# Tuning an antibody against the tail of ISG15

The target is a ubiquitin-like domain of human ISG15, an interferon-induced protein that cells attach to other proteins. The site comprises its C-terminal tail, rich in leucine, arginine and glycine, together with neighbouring loops.

Target sequence: DEPLSILVRNNKGRSSTYEVRLTQTVAHLKQQVSGLEGVQDDLFWLTFEGKPLEDQLPLGEYGLKPLSTVFMNLRLRGG

The binder is an antibody Fv with these starting chains: VH: QVQLVQSGAEVKKPGSSVKVSCKASGYTSDFDENHWVRQAPGQGLEWIGVILPEYGLTAYNQKFKGRATITADKSTSTAYMELSSLRSEDTAVYYCAREVYREGRPGESYMVWGQGTLVTVSS VL: QIQLTQSPSSLSASVGDRVTITCSASSSVNLDYWYQQKPGKAPKAWIYKTSNLQSGVPSRFSGSGSGTDYTLTISSLQPEDFATYYCQQLDKSPSTFGGGTKVEIK

Modelled complex:
Amino acid sequence: DEPLSILVRNNKGRSSTYEVRLTQTVAHLKQQVSGLEGVQDDLFWLTFEGKPLEDQLPLGEYGLKPLSTVFMNLRLRGG
Amino acid sequence: QVQLVQSGAEVKKPGSSVKVSCKASGYTSDFDENHWVRQAPGQGLEWIGVILPEYGLTAYNQKFKGRATITADKSTSTAYMELSSLRSEDTAVYYCAREVYREGRPGESYMVWGQGTLVTVSS
Amino acid sequence: QIQLTQSPSSLSASVGDRVTITCSASSSVNLDYWYQQKPGKAPKAWIYKTSNLQSGVPSRFSGSGSGTDYTLTISSLQPEDFATYYCQQLDKSPSTFGGGTKVEIK
């Protein structure tokens, strides 16, 4: 499976580029985002085209294309 | 070292409102969340709701939705909880609690508590 | 909502005893905090993320568990451990606390 570049827009509106494979899990992408953004992966969730990305599913389930933008959303604990 | 200082005790009549303040000092971050919790005399802890002040996001225990309003003023580092239509059953110590995270220590979190505000509702 | 049931609701033990407190959830959740509360005082965070001791908490305290069953253990009870202990989950809405366990020294 070939790598592709996607964008993840953080909670302040800044986008960063990530190299991913469509066979990797959403959880793996969240670890990449957590490392770059310095936010624990249990404090956010990701969406693409309005759909929540589920940790256990591969990215390929969501139809990502080169330079697709995935959004980082903060999680409100207990809420 | 984050510290939380709450406003003083209040005595209220049934049907009125109370607004409790909670001022944070020390190191804070954009991801700190301010919770409100109450404890009736001799009883356990009851969660009221939470605000993420940087983004104005709130969530409430449905038991209090419609009566509780949680707000924050970032410029003064102060969170507020207002409870309306007070009843005698609302007599409790009201606590603010802030979940803080330490930079450079991923995975570490700490819940800092204010000293509590006694609200007594009596005729 | 997730009910957290603590057991026992109270206990009396001697200095040096091993004390175990349980927190059982009505469905699977992550248990986010244990608190110690002394009379007239605010709760203090004691254990976070099930098993991690907060700074300054003596090593005689430990936490464990997963799913629905969580424990807090004091390996050798000391006089300053007299308090009420609460568990809390922040995983599901609304956040909930256990009913508390009061630990008294004989």
């Amino acid at each position: 499976d070939e790598p592709l570049s996607i964008l993840v827009r953080n909670n302040k509106g800044r986008s960063s580029t990530y190299e991913v494979r469509l066979t990797q899990t959403v959880a793996h992408l969240k670890q990449q985002v957590s490392g770059l953004e310095g936010v624990q992966d249990d404090l956010f969730w990701l969406t693409f085209e309005g759909k929540p990305l589920e940790d256990q599913l591969p990215l390929g389930e969501y139809g990502l294309k080169p330079l697709s933008t995935v959004f980082m959303n903060l999680r409100l604990r207990g809420g | 070292q984050v510290q939380l200082v709450q406003s003083g005790a209040e005595v209220k009549k049934p049907g009125s409102s109370v607004k409790v303040s909670c001022k944070a000092s020390g190191y804070t971050s954009d991801f700190d969340e301010n919770h409100w919790v109450r404890q009736a005399p001799g009883q356990g802890l009851e969660w009221i709701g939470v605000i993420l002040p940087e983004y104005g996001l709130t969530a409430y225990n449905q038991k209090f939705k419609g009566r509780a309003t949680i707000t924050a003023d970032k410029s003064t580092s102060t969170a507020y909880m207002e409870l309306s239509s007070l009843r005698s059953e609302d007599t409790a110590v009201y606590y603010c609690a802030r979940e803080v995270y330490r930079e450079g220590r991923p995975g570490e979190s700490y819940m800092v508590w204010g000293q509590g505000t006694l609200v007594t509702v009596s005729s | 909502q997730i009910q957290l049931t603590q057991s026992p609701s109270s206990l009396s033990a001697s200095v040096g005893d091993r004390v175990t407190i349980t927190c059982s959830a009505s469905s699977s959740v992550n248990l986010d905090y244990w608190y110690q509360q002394k009379p007239g005082k605010a709760p203090k965070a004691w254990i976070y993320k099930t098993s991690n001791l907060q700074s300054g908490v003596p090593s005689r305290f430990s936490g464990s568990g997963s799913g629905t069953d969580y424990t807090l253990t004091i390996s050798s009870l000391q006089p300053e451990d007299f308090a009420t202990y609460y568990c809390q989950q922040l995983d599901k809405s609304p956040s909930t606390f256990g009913g508390g366990t009061k630990v008294e020294i004989k």

Binder residues carry H: for the heavy chain or L: for the light chain, while target residues have no prefix. Numbering runs sequentially along each chain. All structures and binding effects here are computed, and none has been measured.

In the starting model, CDR-H2 covers L74 and L76, while CDR-L3 holds the backbone of G78. H:E99 and L:D32 form salt bridges with R77, and L:D91 pairs with R75. Each step mutates the incumbent, meaning the best design so far.

## Step 1: H:H35->Y

What happens when this CDR-H1 histidine becomes tyrosine?

Prediction: Modelled affinity decreases slightly, and the starting design stays. The histidine only grazes R77, and with tyrosine the complex cannot be placed reliably. The larger ring may lack room.

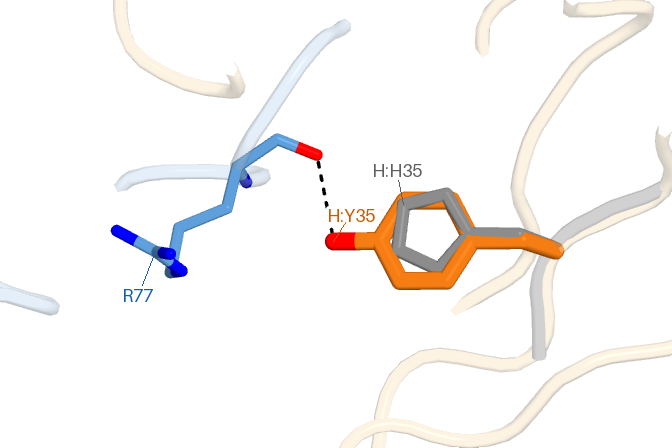
H:H35->Y near R77, with the old binder laid onto the new pose, the old side chain gray, the new one orange and the target blue. Here and below, any dashes link polar atoms that lie close in one sampled model; a bond that most other predictions lack is treated as absent in the text.

## Step 2: H:A59->V/H:G107->T/L:D91->E

How do modest enlargements in three loops fare?

Prediction: They are predicted to be harmful and are dropped. Beforehand, H:A59 rests against G79, H:G107 brushes Q40, and L:D91 holds R75 through a salt bridge and a backbone hydrogen bond. The mutant has no dependable pose, so the cause remains open.

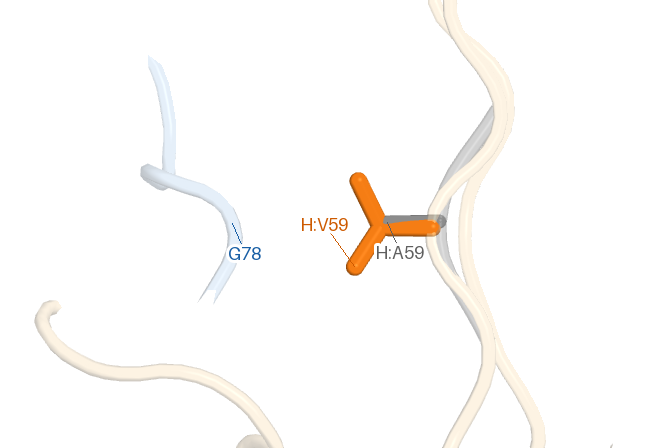
H:A59->V near G78, with the old binder superimposed on the new pose.

## Step 3: H:E33->Q

What if this CDR-H1 acid becomes an amide?

Prediction: Computed affinity increases greatly, making this the incumbent. Glutamate lies against L76 and hydrogen-bonds to the R77 backbone. Glutamine does the same and also bonds to the R75 backbone, while H:H35 settles against R77 and H:E99 loses its packing there.

An amide can both donate and accept hydrogen bonds, whereas a carboxylate only accepts. That probably suits the tail's backbone, and it may also avoid the cost of burying a charge.

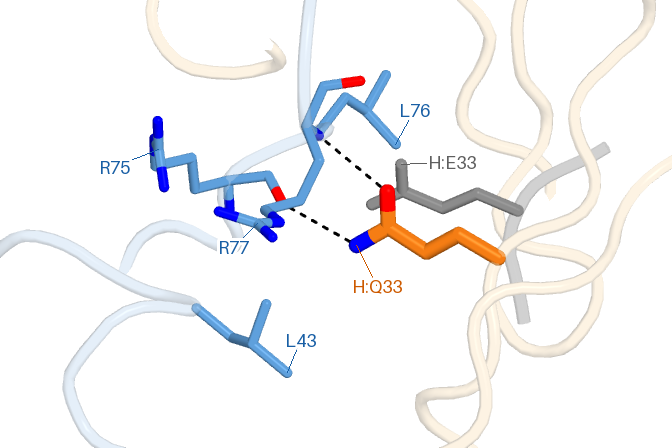
H:E33->Q with L43, R75, L76 and R77.

## Step 4: L:D32->Y

How does a ring compare with an acid in CDR-L1?

Prediction: The mutant is less likely to bind, by the model, so aspartate stays. Tyrosine lies against R77 but gives up the salt bridge to it. New contacts elsewhere, including a hydrogen bond from H:Y55 to N11, do not compensate, which suggests that charge pairing matters here.

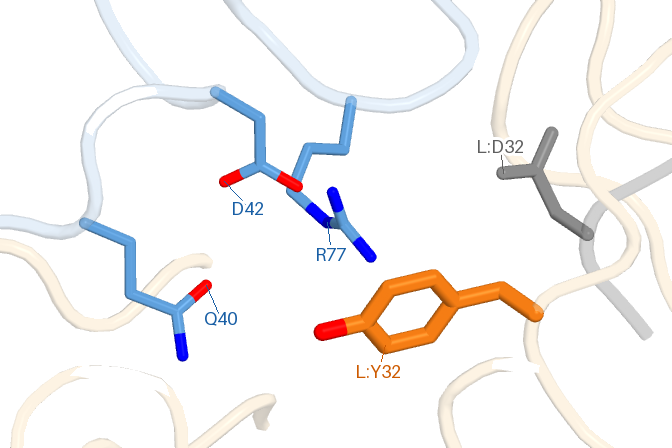
L:D32->Y with Q40, D42 and R77.

## Step 5: L:L90->F/L:S93->A

What follows from adding a ring and removing a hydroxyl in CDR-L3?

Prediction: Expected affinity decreases sharply, and the incumbent stands. L:L90 originally presses on R77 and shares a backbone hydrogen bond with G78, while L:S93 touches G79. No reliable arrangement emerges afterwards. Phenylalanine may crowd the tail, but neither mutation is tested alone.

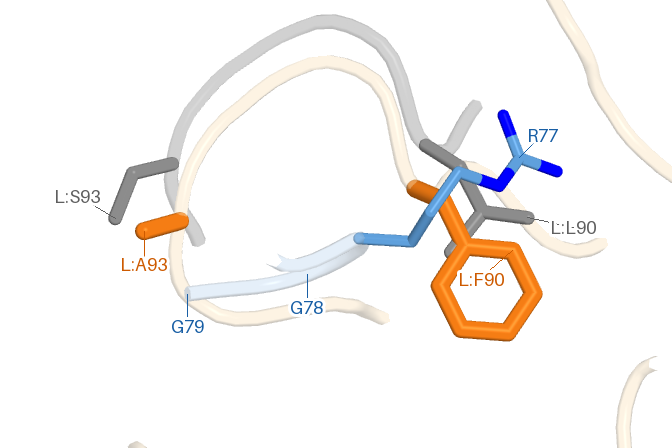
L:L90->F/L:S93->A with R77, G78 and G79.

## Step 6: L:L90->T/L:P94->K/L:S95->Y

How about a broader rewrite of the same loop?

Prediction: This set is predicted to be very harmful and is discarded. In the incumbent, L:L90 and L:S95 bond backbone to backbone with G78, and L:P94 skims it. The mutant's placement is uncertain. Replacing proline and adding bulk beside it could distort the loop that receives the tail.

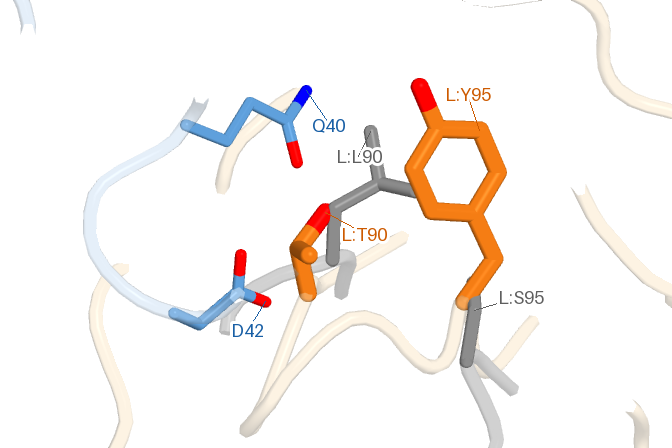
L:L90->T/L:S95->Y with Q40 and D42, the old binder overlaid on the new pose.

## Step 7: H:Y101->F

What does removing this CDR-H3 hydroxyl do?

Prediction: The design is slightly more likely to bind, by the model, and becomes the incumbent. The ring keeps its contacts with Q40 and L43 and now meets R77. The backbones of H:R105 and H:E108 also gain hydrogen bonds to Q40. A less polar ring seems to sit a little better here.

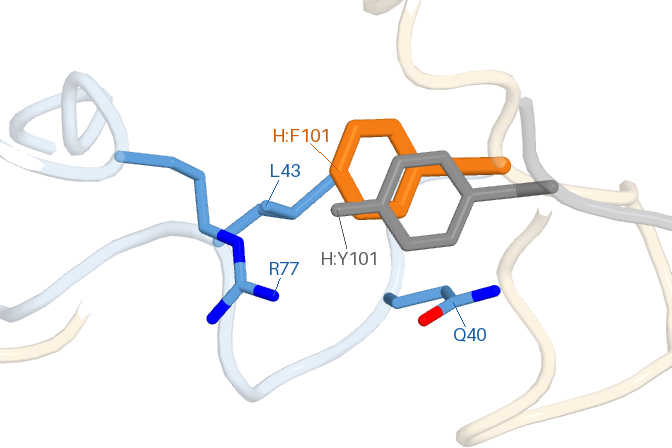
H:Y101->F with Q40, L43 and R77.

## Step 8: H:Y55->F/L:K92->R

What about the same ring swap in CDR-H2, alongside an exchange of basic residues in CDR-L3?

Prediction: Modelled affinity decreases a little, so the pair is set aside. Either ring covers N11, K12 and L74, and either basic residue hardly reaches G78. Elsewhere, the salt bridge from L:K49 to D42 and the backbone bond from L:D91 to R75 disappear, with no evident local cause.

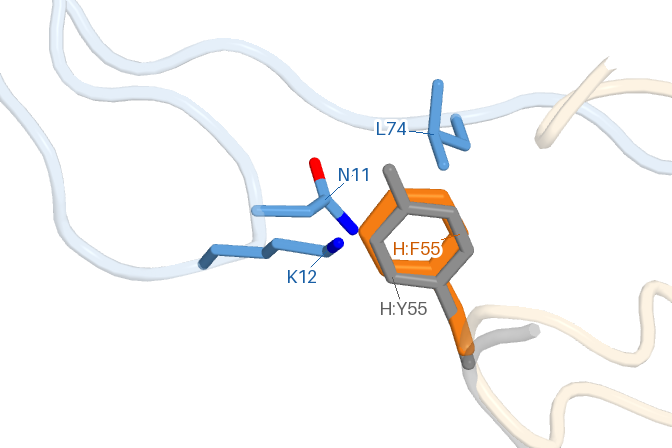
H:Y55->F with N11, K12 and L74.

## Step 9: H:F101->M/L:S95->T

How does a flexible side chain in CDR-H3 combine with a branched one in CDR-L3?

Prediction: The combination is predicted to be harmful, and neither mutation is kept. Methionine still touches Q40, L43 and R77, while threonine retains the G78 backbone bond and adds packing there. However, H:W47 shifts from G78 to G79, H:H35 loses R77, and H:L52 loses L76. Either mutation might be reseating the tail.

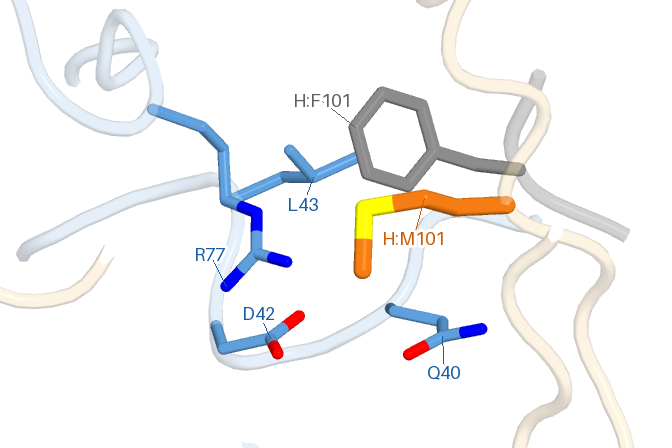
H:F101->M with Q40, D42, L43 and R77.

## Step 10: H:F31->I/H:G107->Y

What if CDR-H1 loses a ring while CDR-H3 gains one?

Prediction: Computed affinity is about unchanged, and the incumbent remains. Isoleucine gives up phenylalanine's contacts with V39 and L74 and merely brushes L43. Tyrosine replaces glycine's backbone bond to Q40 with packing there and a hydrogen bond to S34. Gains and losses may cancel.

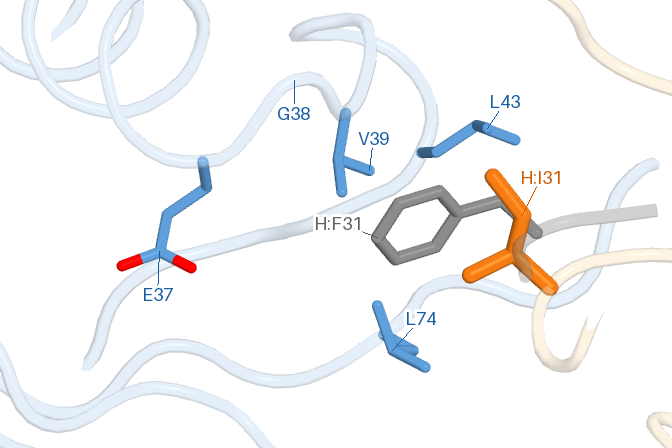
H:F31->I with V39, L43 and L74 among the target residues shown.

## Step 11: H:L52->F/H:E54->W/H:E108->Y

What comes of adding three aromatic side chains?

Prediction: The design is far less likely to bind, by the model, and is dropped. H:L52 spans L74 and L76, whereas phenylalanine contacts only L76. Tryptophan forfeits the salt bridge from H:E54 to K12 and finds no lasting partner. H:Y108 preserves the backbone bond to Q40, so the contacts point toward CDR-H2 without isolating a cause.

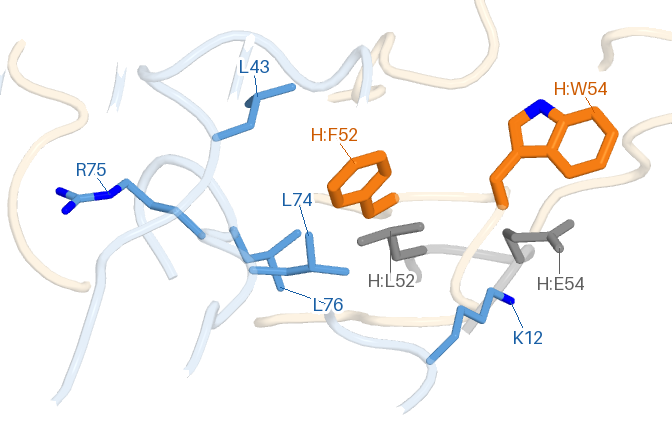
H:L52->F/H:E54->W with K12, L43, L74, R75 and L76.

## Step 12: L:K92->R

How does this mutation from step 8 behave alone?

Prediction: It is predicted to be harmless but offers no gain, so lysine stays. Both side chains only skim G78, although CDR-H3 loses some contact with Q40. This hints that the small loss in step 8 comes from H:Y55->F or from the pairing.

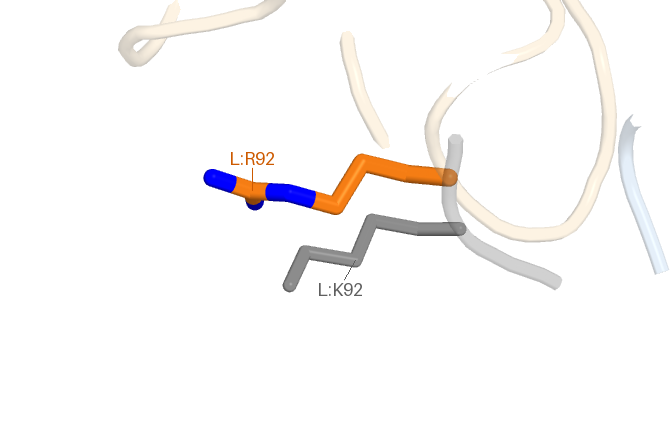
L:K92->R, with no target residue near enough to be drawn.

## Step 13: H:F31->Y/H:Y55->F/L:S95->G

What if one ring gains a hydroxyl, another loses one, and CDR-L3 sheds a side chain?

Prediction: Together they are predicted to be slightly helpful, and all enter the incumbent. H:Y31 keeps V39 and L74 and extends to G38. H:F55 still covers N11, K12 and L74, and L:G95 retains the G78 backbone bond. Elsewhere, H:D30 pairs with K12 and L:L90 closes against G78. Glycine may give the tail room, but no single mutation can claim the gain.

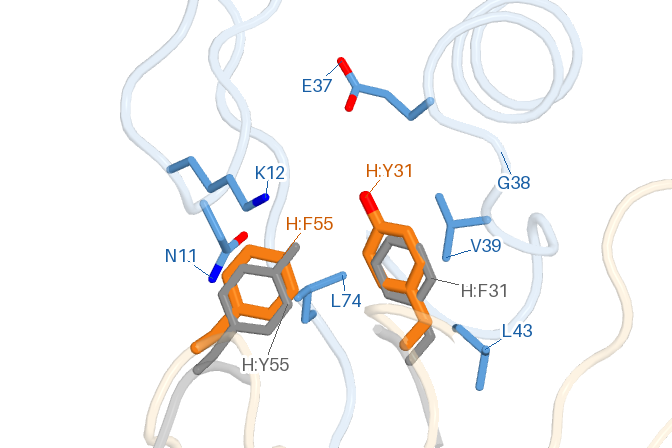
H:F31->Y/H:Y55->F with target residues including N11, K12, G38, V39 and L74.

## Step 14: H:E99->Y

What happens when tyrosine replaces this CDR-H3 acid?

Prediction: Expected affinity decreases greatly, so glutamate stays. It both lies against R77 and forms a salt bridge with it, whereas tyrosine yields no trustworthy pose. As in step 4, R77 appears to prefer an acidic partner, though bulk could also contribute.

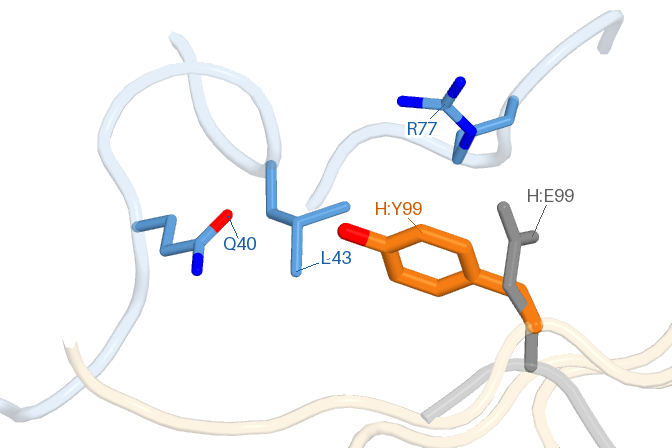
H:E99->Y with Q40, L43 and R77.

## Step 15: H:E103->G

And if an acid farther along CDR-H3 becomes glycine?

Prediction: The design is about as likely to bind, by the model, and is not adopted. Glutamate's contact with G38 gives way to a faint touch on Q40. H:R105 gains a salt bridge to D41 while H:E54 loses its bridge to K12, possibly an even trade.

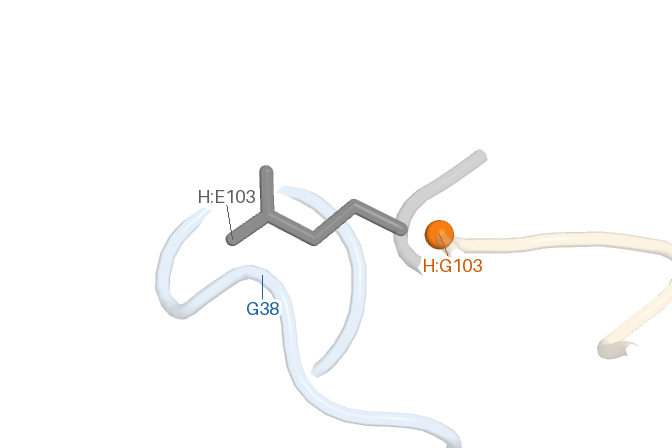
H:E103->G beside G38.

## Step 16: H:L57->F/L:Y33->R

How do a ring in CDR-H2 and a positive charge in CDR-L1 fare together?

Prediction: Modelled affinity hardly moves, leaving the incumbent in place. Phenylalanine keeps leucine's contact with L76 but loses L74. L:Y33 scarcely meets R77, and arginine puts a like charge near it. That would ordinarily be unfavorable, so the contacts do not explain the tolerance.

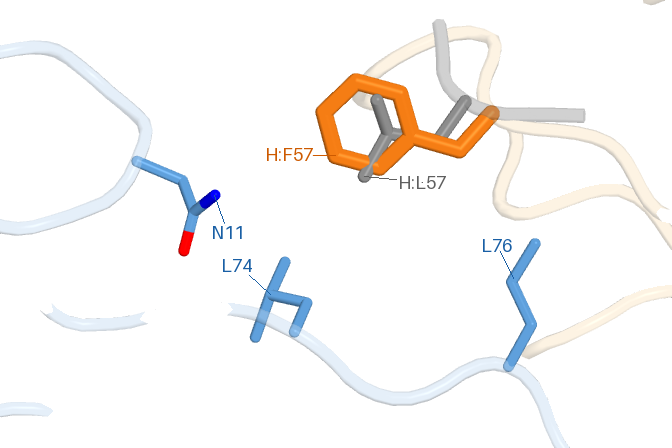
H:L57->F with N11, L74 and L76.

## Step 17: H:E108->R/H:Y110->S

What do a charge reversal and a smaller side chain do in CDR-H3?

Prediction: Computed affinity increases slightly, and both mutations are carried forward. H:R108 bonds to Q40 through its backbone, as glutamate does, and neither H:Y110 nor H:S110 makes lasting target contact. H:A59 gains contact with L76, while H:R105 and H:G107 lose backbone bonds to Q40. These shifts offer no clear reason for the gain.

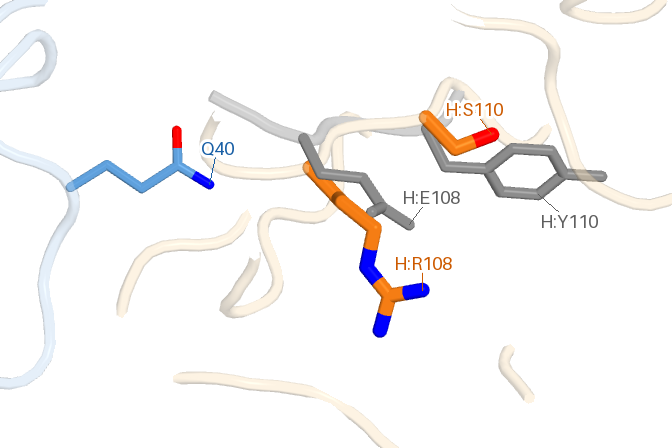
H:E108->R/H:Y110->S with Q40.

## Step 18: H:F101->E

What if the ring beside R77 becomes another acid?

Prediction: The mutation is predicted to be harmful, and phenylalanine stays. The ring rests on Q40, L43 and R77, whereas glutamate only grazes Q40 and forms no salt bridge. New contacts from H:Y31 to E37 and G38 do not make up for it. This spot seems to need nonpolar surface despite the nearby charge.

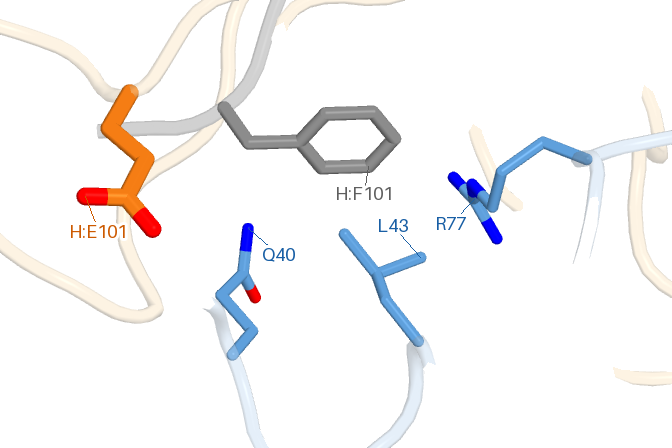
H:F101->E with Q40, L43 and R77.

## The resulting design

The overall best is the incumbent from step 17: VH: QVQLVQSGAEVKKPGSSVKVSCKASGYTSDYDQNHWVRQAPGQGLEWIGVILPEFGLTAYNQKFKGRATITADKSTSTAYMELSSLRSEDTAVYYCAREVFREGRPGRSSMVWGQGTLVTVSS VL: QIQLTQSPSSLSASVGDRVTITCSASSSVNLDYWYQQKPGKAPKAWIYKTSNLQSGVPSRFSGSGSGTDYTLTISSLQPEDFATYYCQQLDKSPGTFGGGTKVEIK

It carries H:F31->Y/H:E33->Q/H:Y55->F/H:Y101->F/H:E108->R/H:Y110->S/L:S95->G. Its predicted affinity is far higher than at the start, with H:E33->Q providing the only large gain. Confidence in the modelled interface is moderate.

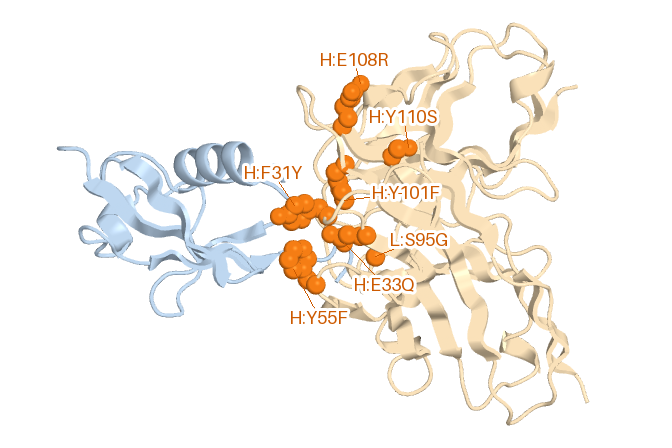
The whole final complex, with the target pale blue, the binder pale orange and side chains that differ from the start as orange spheres.

## What this target wants

The predictions favor a binder that matches the tail from L74 to G79 residue by residue. The clearest preference is for a neutral amide at H:Q33, bonding to the backbone of R75 and R77. Around the R77 side chain, they favor acids at H:E99 and L:D32, plus a nonpolar ring at H:F101 that also covers Q40 and L43.

Other preferences are less certain because they rest on combined mutations. H:Y31, H:L52, H:F55 and H:L57 supply hydrophobic surface for L74 and L76. L:D91 pairs with R75, and H:D30 and H:E54 pair with K12. CDR-L3 holds G78 through its backbone and appears to do best with leucine at L:90 and a small residue at L:95.

The predictions discourage trading the acidic partners of R77 for aromatics, placing an acid at H:101, or loading the tail-binding loops with bulky side chains. Peripheral positions such as L:K92 and H:E103 appear more forgiving.